Researcher: The target is a YraN family protein from Gulosibacter, possibly just one domain of it, and the binder is a nanobody. Both are numbered sequentially, without an antibody numbering scheme.

Target: MNQRIALGRRGEDLALAYLEDANYEILDRNWRCRAGEIDIIARDARYLICVEVRTRSGIGFGDPLESLTTEKLARMRDLALAWRGEHPEFSGLLRLDAIGVLLTRGGEPQLRHIVGIGARN

Starting nanobody: QVKLQESGGGLVQPGESLTLSCAVSVRISDMDQVGWYRQAPGKQREMVASIFSGGLILYLDSVKGRFTVSRDNTKNTVKLQMNSLKPEDTAIYYCNAAEWSDIRDPQYWGQGTQVTVSS

Co-folded model of the target and the binder:
Amino acid sequence: MNQRIALGRRGEDLALAYLEDANYEILDRNWRCRAGEIDIIARDARYLICVEVRTRSGIGFGDPLESLTTEKLARMRDLALAWRGEHPEFSGLLRLDAIGVLLTRGGEPQLRHIVGIGARN
Amino acid sequence: QVKLQESGGGLVQPGESLTLSCAVSVRISDMDQVGWYRQAPGKQREMVASIFSGGLILYLDSVKGRFTVSRDNTKNTVKLQMNSLKPEDTAIYYCNAAEWSDIRDPQYWGQGTQVTVSS
């Protein structure tokens, strides 16, 4: 198995557990269309939340979230709108979040949840 | 008020073509998504084709290759070219647009235009 893929899958599992513990409802995981993928789709009382998960190991690397570019955010917004268009059974305001997961050897994973990264205005 | 007005629906035979047009009362370059949905009797409304402001274009699988969505930002119109029409394409077609914001995500809908494909 590619070590990068295994690292990312572990980070997504941790992000899912975090969201469930924080009382978010998980609606979908690894939703794909021809143009891309949404890692996690969740909701709370007000929002349909598309979550980008970024994972790093604890040695020699920067902030897991530093690579969220303007182009990536625009793609995430398009994908969120596309997902909502295919799922009219769900209501709520769209929101983009990011979860950075830092995996450390011998210690607890560290998660940072950034709410509302998709504002354009 | 954002107003969407469809035109171009009608009755056609299988294999024929129609072009739907939607006039939008505001600049469509300001919308985050524009496109077309349809609803057949007894079925849920479904996305047919959408254009997103980030450059993504999506189609319903059953119309891919037959339908083409386009927009003209100068004329503020969205078009759906429907070729090789089939009876299962019979539905009311709605023009749709959406905005994204941190406070609300308004969606706008036209009144719909009937497309009927019969022998």
């Amino acid at each position: 198995m590619n070590q990068r893929i295994a690292l990312g899958r572990r980070g997504e599992d941790l992000a899912l557990a975090y969201l469930e513990d924080a009382n978010y409802e998980i609606l979908d995981r690894n939703w794909r269309c021809r143009a891309g993928e949404i890692d996690i789709i969740a909701r709370d009382a007000r929002y349909l939340i598309c979550v980008e998960v970024r994972t790093r190991s604890g040695i020699g690397f920067g902030d897991p979230l530093e690579s969220l570019t303007t182009e990536k955010l625009a793609r995430m917004r398009d994908l969120a709108l596309a997902w909502r268009g295919e799922h009219p059974e769900f209501s709520g305001l769209l929101r983009l979040d990011a979860i950075g997961v830092l995996l450390t050897r011998g210690g607890e994973p560290q998660l940072r949840h950034i709410v509302g990264i998709g504002a354009r205005n | 008020q954002v107003k969407l007005q469809e035109s171009g629906g009608g009755l056609v035979q299988p294999g024929e073509s129609l072009t739907l047009s939607c006039a939008v009362s505001v600049r469509i370059s300001d919308m985050d998504q524009v496109g077309w949905y349809r609803q057949a009797p007894g079925k849920q409304r479904e996305m047919v084709a959408s254009i997103f402001s980030g450059g993504l274009i999506l189609y319903l699988d059953s119309v891919k290759g037959r339908f083409t969505v386009s927009r003209d930002n100068t004329k503020n119109t969205v078009k759906l070219q429907m070729n090789s029409l089939k009876p299962e394409d019979t539905a009311i077609y709605y023009c749709n647009a959406a905005e994204w914001s941190d406070i609300r995500d308004p969606q706008y809908w036209g009144q719909g235009t009937q497309v009927t494909v019969s022998s």

Where does it sit?

Modeller: Against a target helix bearing R77, D78, L81 and R84, with the L94 strand and R120 nearby. The nanobody's CDR2 lays F52 against the helix and hydrogen-bonds to D78 through the backbone of residues 54 to 56. Its D32 forms a salt bridge with the target's R120, and its D105 with R84. Every structure and outcome here is computed, not measured.

Researcher: All mutations are in the nanobody. Is the first step, W100T, D102L, I103E and R104E, a help or a hindrance?

Modeller: A predicted help, so this becomes the current lead. T100 keeps only L81 and L94 from tryptophan's broad footprint on the target. But where D102 had no lasting contact, L102 rests against Y47, R95 and A119, its backbone hydrogen-bonding to R46 and Y47. That new anchor may outweigh the loss, though no mutation is isolated.

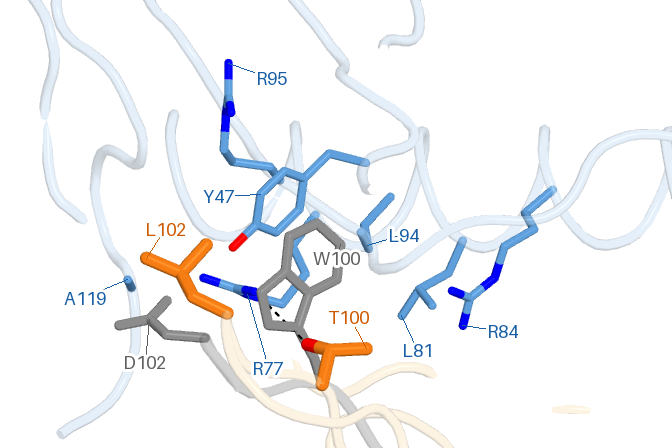
W100T and D102L near target Y47, L81 and R95, with old side chains gray, new ones orange and target residues blue. Each close-up shows one of several predicted models, with close polar atoms joined by dashes; some don't hold up in repeat predictions, and the text doesn't count them.

Researcher: Do D32L, G54S, L102D and D105E leave the nanobody binding better or worse than the current lead?

Modeller: Far worse, by prediction, and the nanobody cannot be placed reliably. Losing both the charge that pairs with the target's R120 and the leucine against Y47 is a plausible cause.

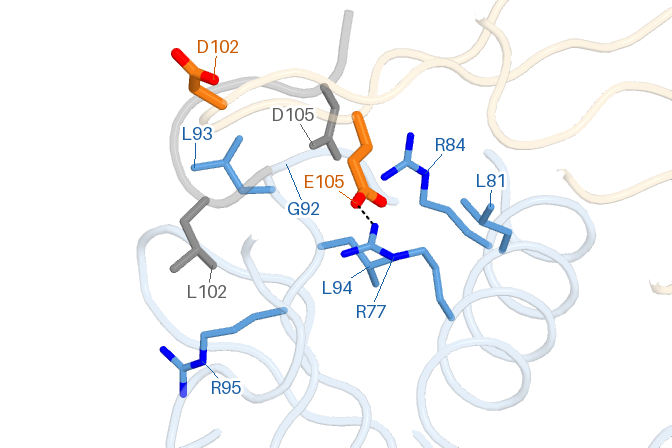
D105E and L102D near target R84, L93 and R95.

Researcher: Does the variant with D32Y, F52M, S53R and L58N show enhanced affinity?

Modeller: No, predicted affinity is greatly diminished, with no dependable placement. The salt-bridging aspartate goes, as does the flat ring covering the target's D78, L81 and A82. Either could matter.

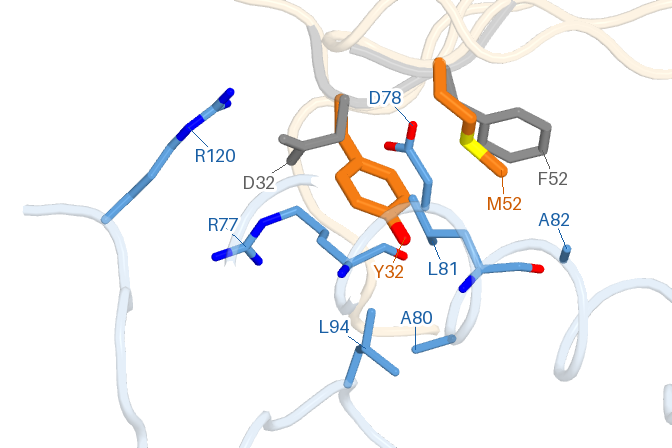
D32Y and F52M overlaid on the earlier pose, near target D78, L81 and R120.

Researcher: What is your verdict on G55A, S101T, L102M and E103D?

Modeller: A major hindrance in the model, leaving the pose uncertain. These look mild, but G55 bonds to the target's D78 through its backbone, perhaps in a shape that suits glycine. Methionine may also fit against Y47 less snugly than branched leucine.

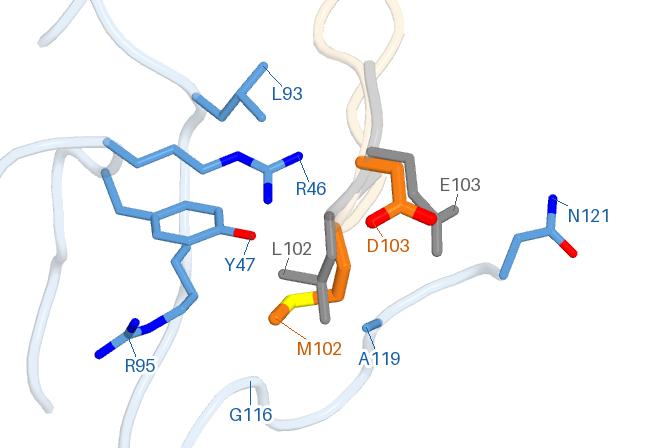
L102M and E103D near target R46, Y47 and R95.

Researcher: Better or worse with M31F and A98L?

Modeller: Better, as computed, and both carry forward. Like the methionine before it, F31 has no persistent target contact, while L98 newly grazes the target's L81 and R84. The nanobody even loses hydrogen bonds to R120 and L94, so the contacts don't explain the gain.

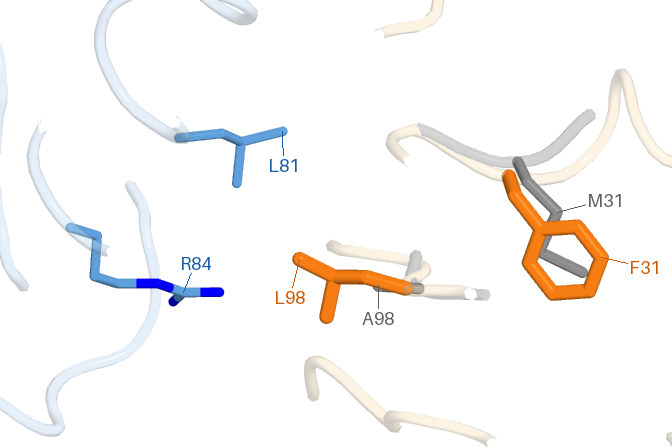
A98L and M31F near target L81 and R84.

Researcher: Is affinity enhanced by D32E, F52H, S53R and D105A?

Modeller: No, it is predicted to fall sharply, and the nanobody docks differently. H52 leaves the helix for the target's I114, V115 and G116, and the salt bridges to R120 and R84 disappear. The original pose may depend on those pairings and the phenylalanine.

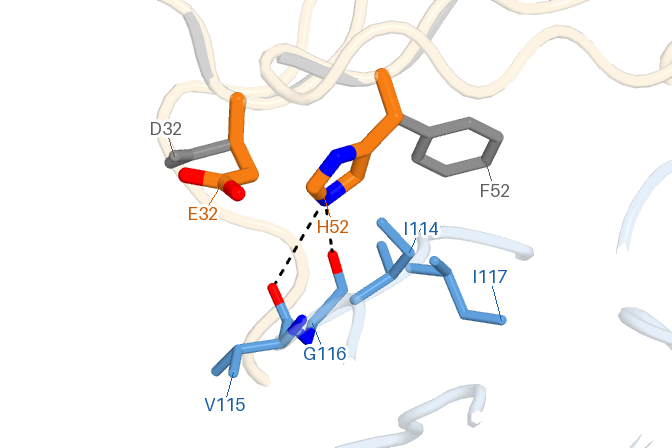
F52H and D32E near target I114, V115 and G116, with the old binder overlaid on the new pose.

Researcher: Do S101N and D105G help or hinder?

Modeller: They hinder badly in the prediction, and no trustworthy pose emerges. S101 only skims the target, whereas D105 pairs with its R84 and leans on L93. That makes the missing acid the likelier cause.

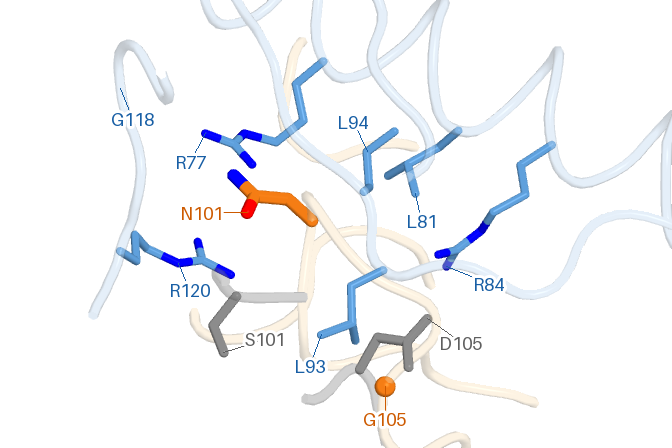
S101N and D105G overlaid on the earlier pose, near target R84, L93 and L94.

Researcher: How do F31M, L58K, T100V and E103T compare with the current lead?

Modeller: Modelled binding is worse. K58 gains a salt bridge to the target's E86, and D32 one to R77, while V100 and T103 keep their predecessors' faint contacts. L102 loses its hydrogen bond to R46, which may contribute. Extra salt bridges don't guarantee a gain, since burying charges costs them their water.

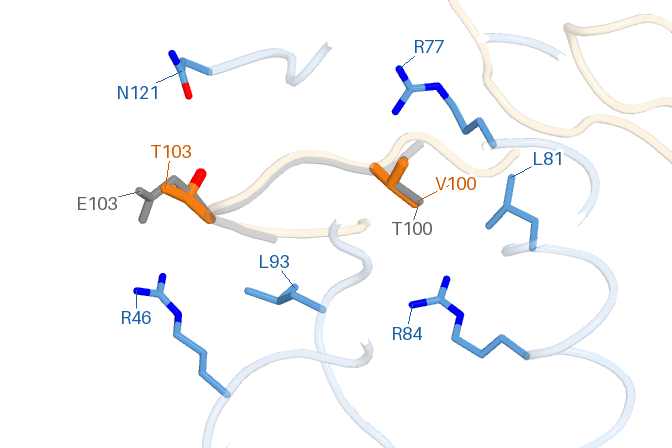
T100V and E103T near target R46, R77 and L81.

Researcher: Do Q33T, F52Y, L98G and D105I raise affinity?

Modeller: No, expected affinity drops steeply, and the docking becomes unreliable. Isoleucine cannot pair with the target's R84, and tyrosine adds a hydroxyl to a ring lying near L81 and A82, where it may be unwelcome.

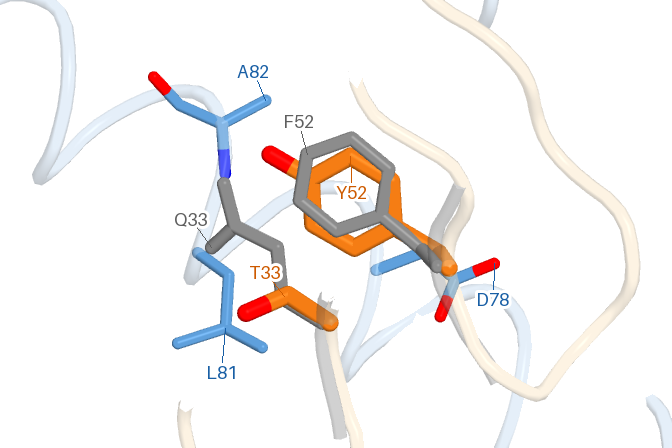
F52Y and Q33T overlaid on the earlier pose, near target D78, L81 and A82.

Researcher: Are Q33I, E99Y, D105E and P106L a help or a hindrance?

Modeller: A predicted help, and this is now the current lead. I33 makes hydrophobic contact with the target's L81, which glutamine only brushed. Y99 lies against R120, as aromatic rings often do with arginine, where glutamate had no firm contact. E105 gives up L93 but keeps the R84 salt bridge, and L106 stays clear of the target. Elsewhere, the nanobody's D32 and T100 gain bonds to R77, and D30 to R120. The credit belongs to the set.

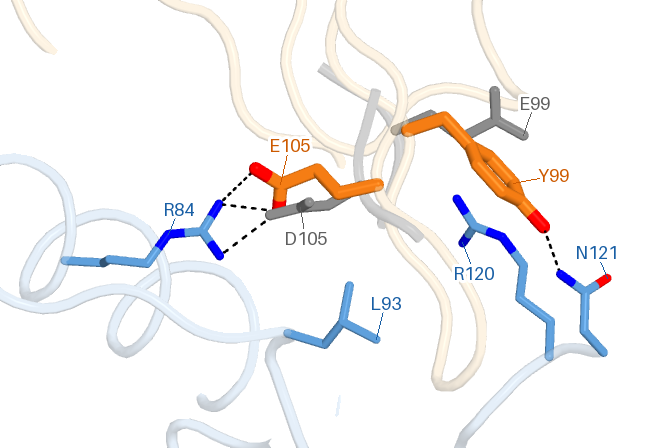
D105E and E99Y near target R84, L93 and R120.

Researcher: Does the nanobody hold the target more or less tightly after F31S, D32E, L102E and E104D?

Modeller: Much less tightly, the model says. E32 keeps the target's R77 but loses R120, and E102 abandons the Y47 patch. The nanobody's D30 and Y99 also let go of R120. Aspartate's shorter reach may matter at 32, and a charge seems a poor substitute for leucine at 102.

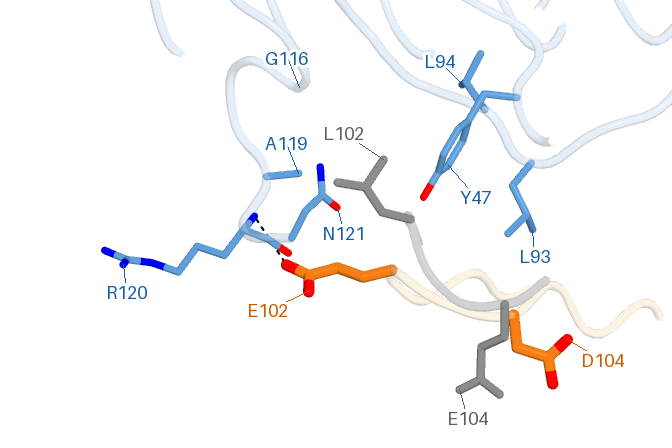
L102E and E104D near target Y47, A119 and R120.

Researcher: Any gain in affinity from L56K and S101W?

Modeller: No, a large predicted loss, with no credible placement. Lysine might seem a natural partner for the target's D78, but L56 already engages it through backbone and side chain. Tryptophan may also be too bulky where serine just skirts R77, L93 and L94.

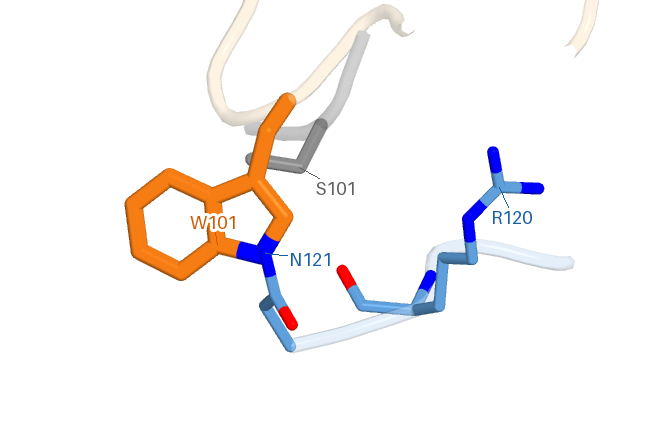
S101W overlaid on the earlier pose, near target R120 and N121.

Researcher: Your verdict on I33F, L56Y, L102F and E105L?

Modeller: A severe hindrance, as modelled, and the pose is unresolved. Three aliphatic side chains touching the target's L81, D78 and Y47 become larger rings, which may not fit. R84 also loses its acidic partner.

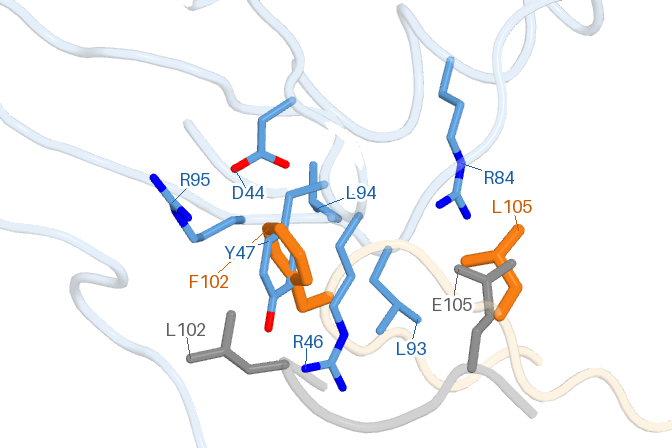
L102F and E105L overlaid on the earlier pose, near target Y47, R84 and R95.

Researcher: Tell me whether the variant with L58G and Y99G binds better or worse than the current lead.

Modeller: Worse, by prediction. Neither glycine keeps a regular target contact. L58 only grazes the target's A82, so removing the ring against R120 probably matters more, although glycines can also loosen loops.

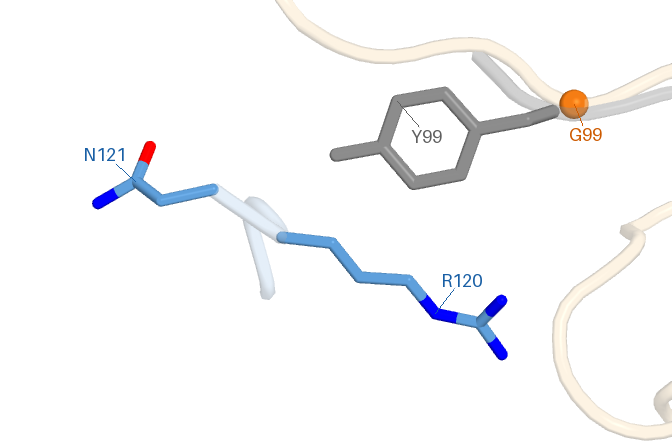
Y99G near target R120 and N121.

Researcher: Is affinity enhanced with I33R, L98A, Y99E and E103T?

Modeller: No, computed affinity is far lower, and the nanobody finds no convincing position. Arginine replaces a hydrophobic contact with the target's L81 and brings positive charge toward an arginine-rich surface. The ring against R120 goes too. Both are plausible causes.

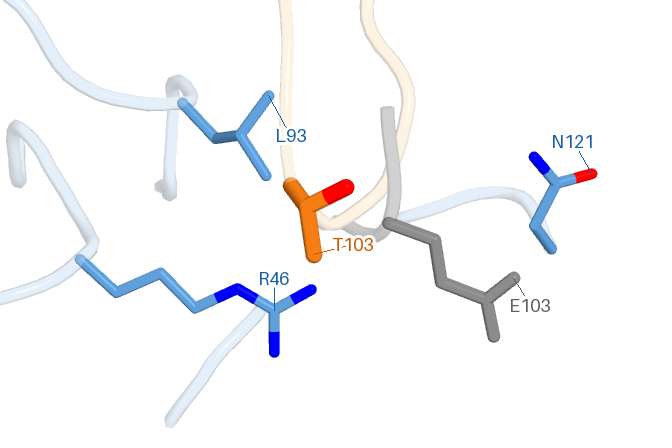
E103T overlaid on the earlier pose, near target R46, L93 and N121.

Researcher: Help or hindrance from D32Y, F52L, Y99W and T100I?

Modeller: A large predicted hindrance. Y32 touches the target's R77, L81 and R120, but both salt bridges are gone. L52 keeps only D78, W99 scarcely reaches R120, and I100 trades a hydrogen bond to R77 for contact with L81. The new nonpolar contacts apparently cannot replace the lost ones.

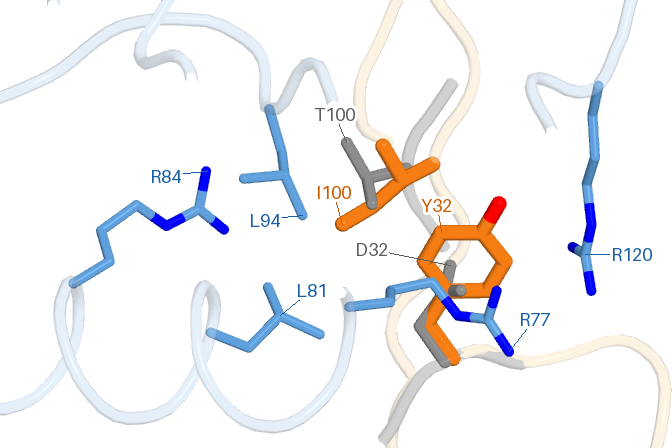
D32Y and T100I near target R77, L81 and R120.

Researcher: Which design comes out best overall?

Modeller: The one from step ten, which also carries the mutations of steps one and five. It is predicted to bind far better than the start, with a confidently modelled interface.

Its sequence: QVKLQESGGGLVQPGESLTLSCAVSVRISDFDIVGWYRQAPGKQREMVASIFSGGLILYLDSVKGRFTVSRDNTKNTVKLQMNSLKPEDTAIYYCNALYTSLEEELQYWGQGTQVTVSS

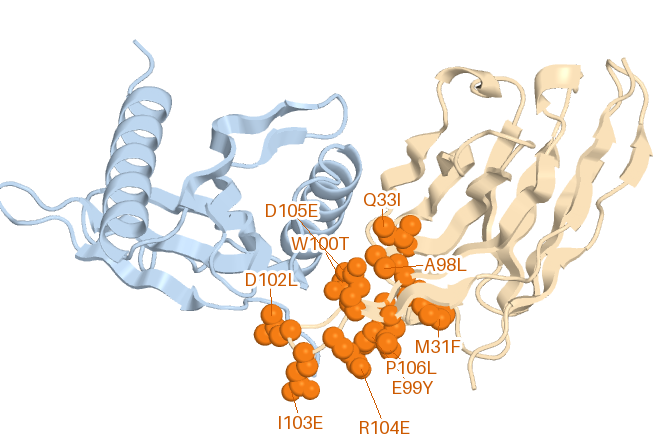
The final complex, with the target pale blue, the nanobody pale orange and side chains that differ from the start as orange spheres.

Researcher: So what does this target want from a binder?

Modeller: Mutations came in groups, so individual preferences are inferences. The predictions favor acids facing the target's arginines: aspartate at nanobody position 32 for R77 and R120, and aspartate or glutamate at 105 for R84. They favor well-fitted hydrophobic groups, with F52 and I33 against L81 and L102 against Y47, R95 and A119, plus the Y99 ring beside R120. Backbone hydrogen bonds complete the interface, from the nanobody's G54, G55 and L56 to D78, D30 to R120, T100 to R77, and L102 to R46 and Y47.

The predictions argue against removing the acid at 105, charging 33 or 102, and adding bulk indiscriminately. Avoid assuming that similar residues will serve, too: every variant replacing D32, F52 or L102 is predicted to bind far worse, even when the substitution is conservative.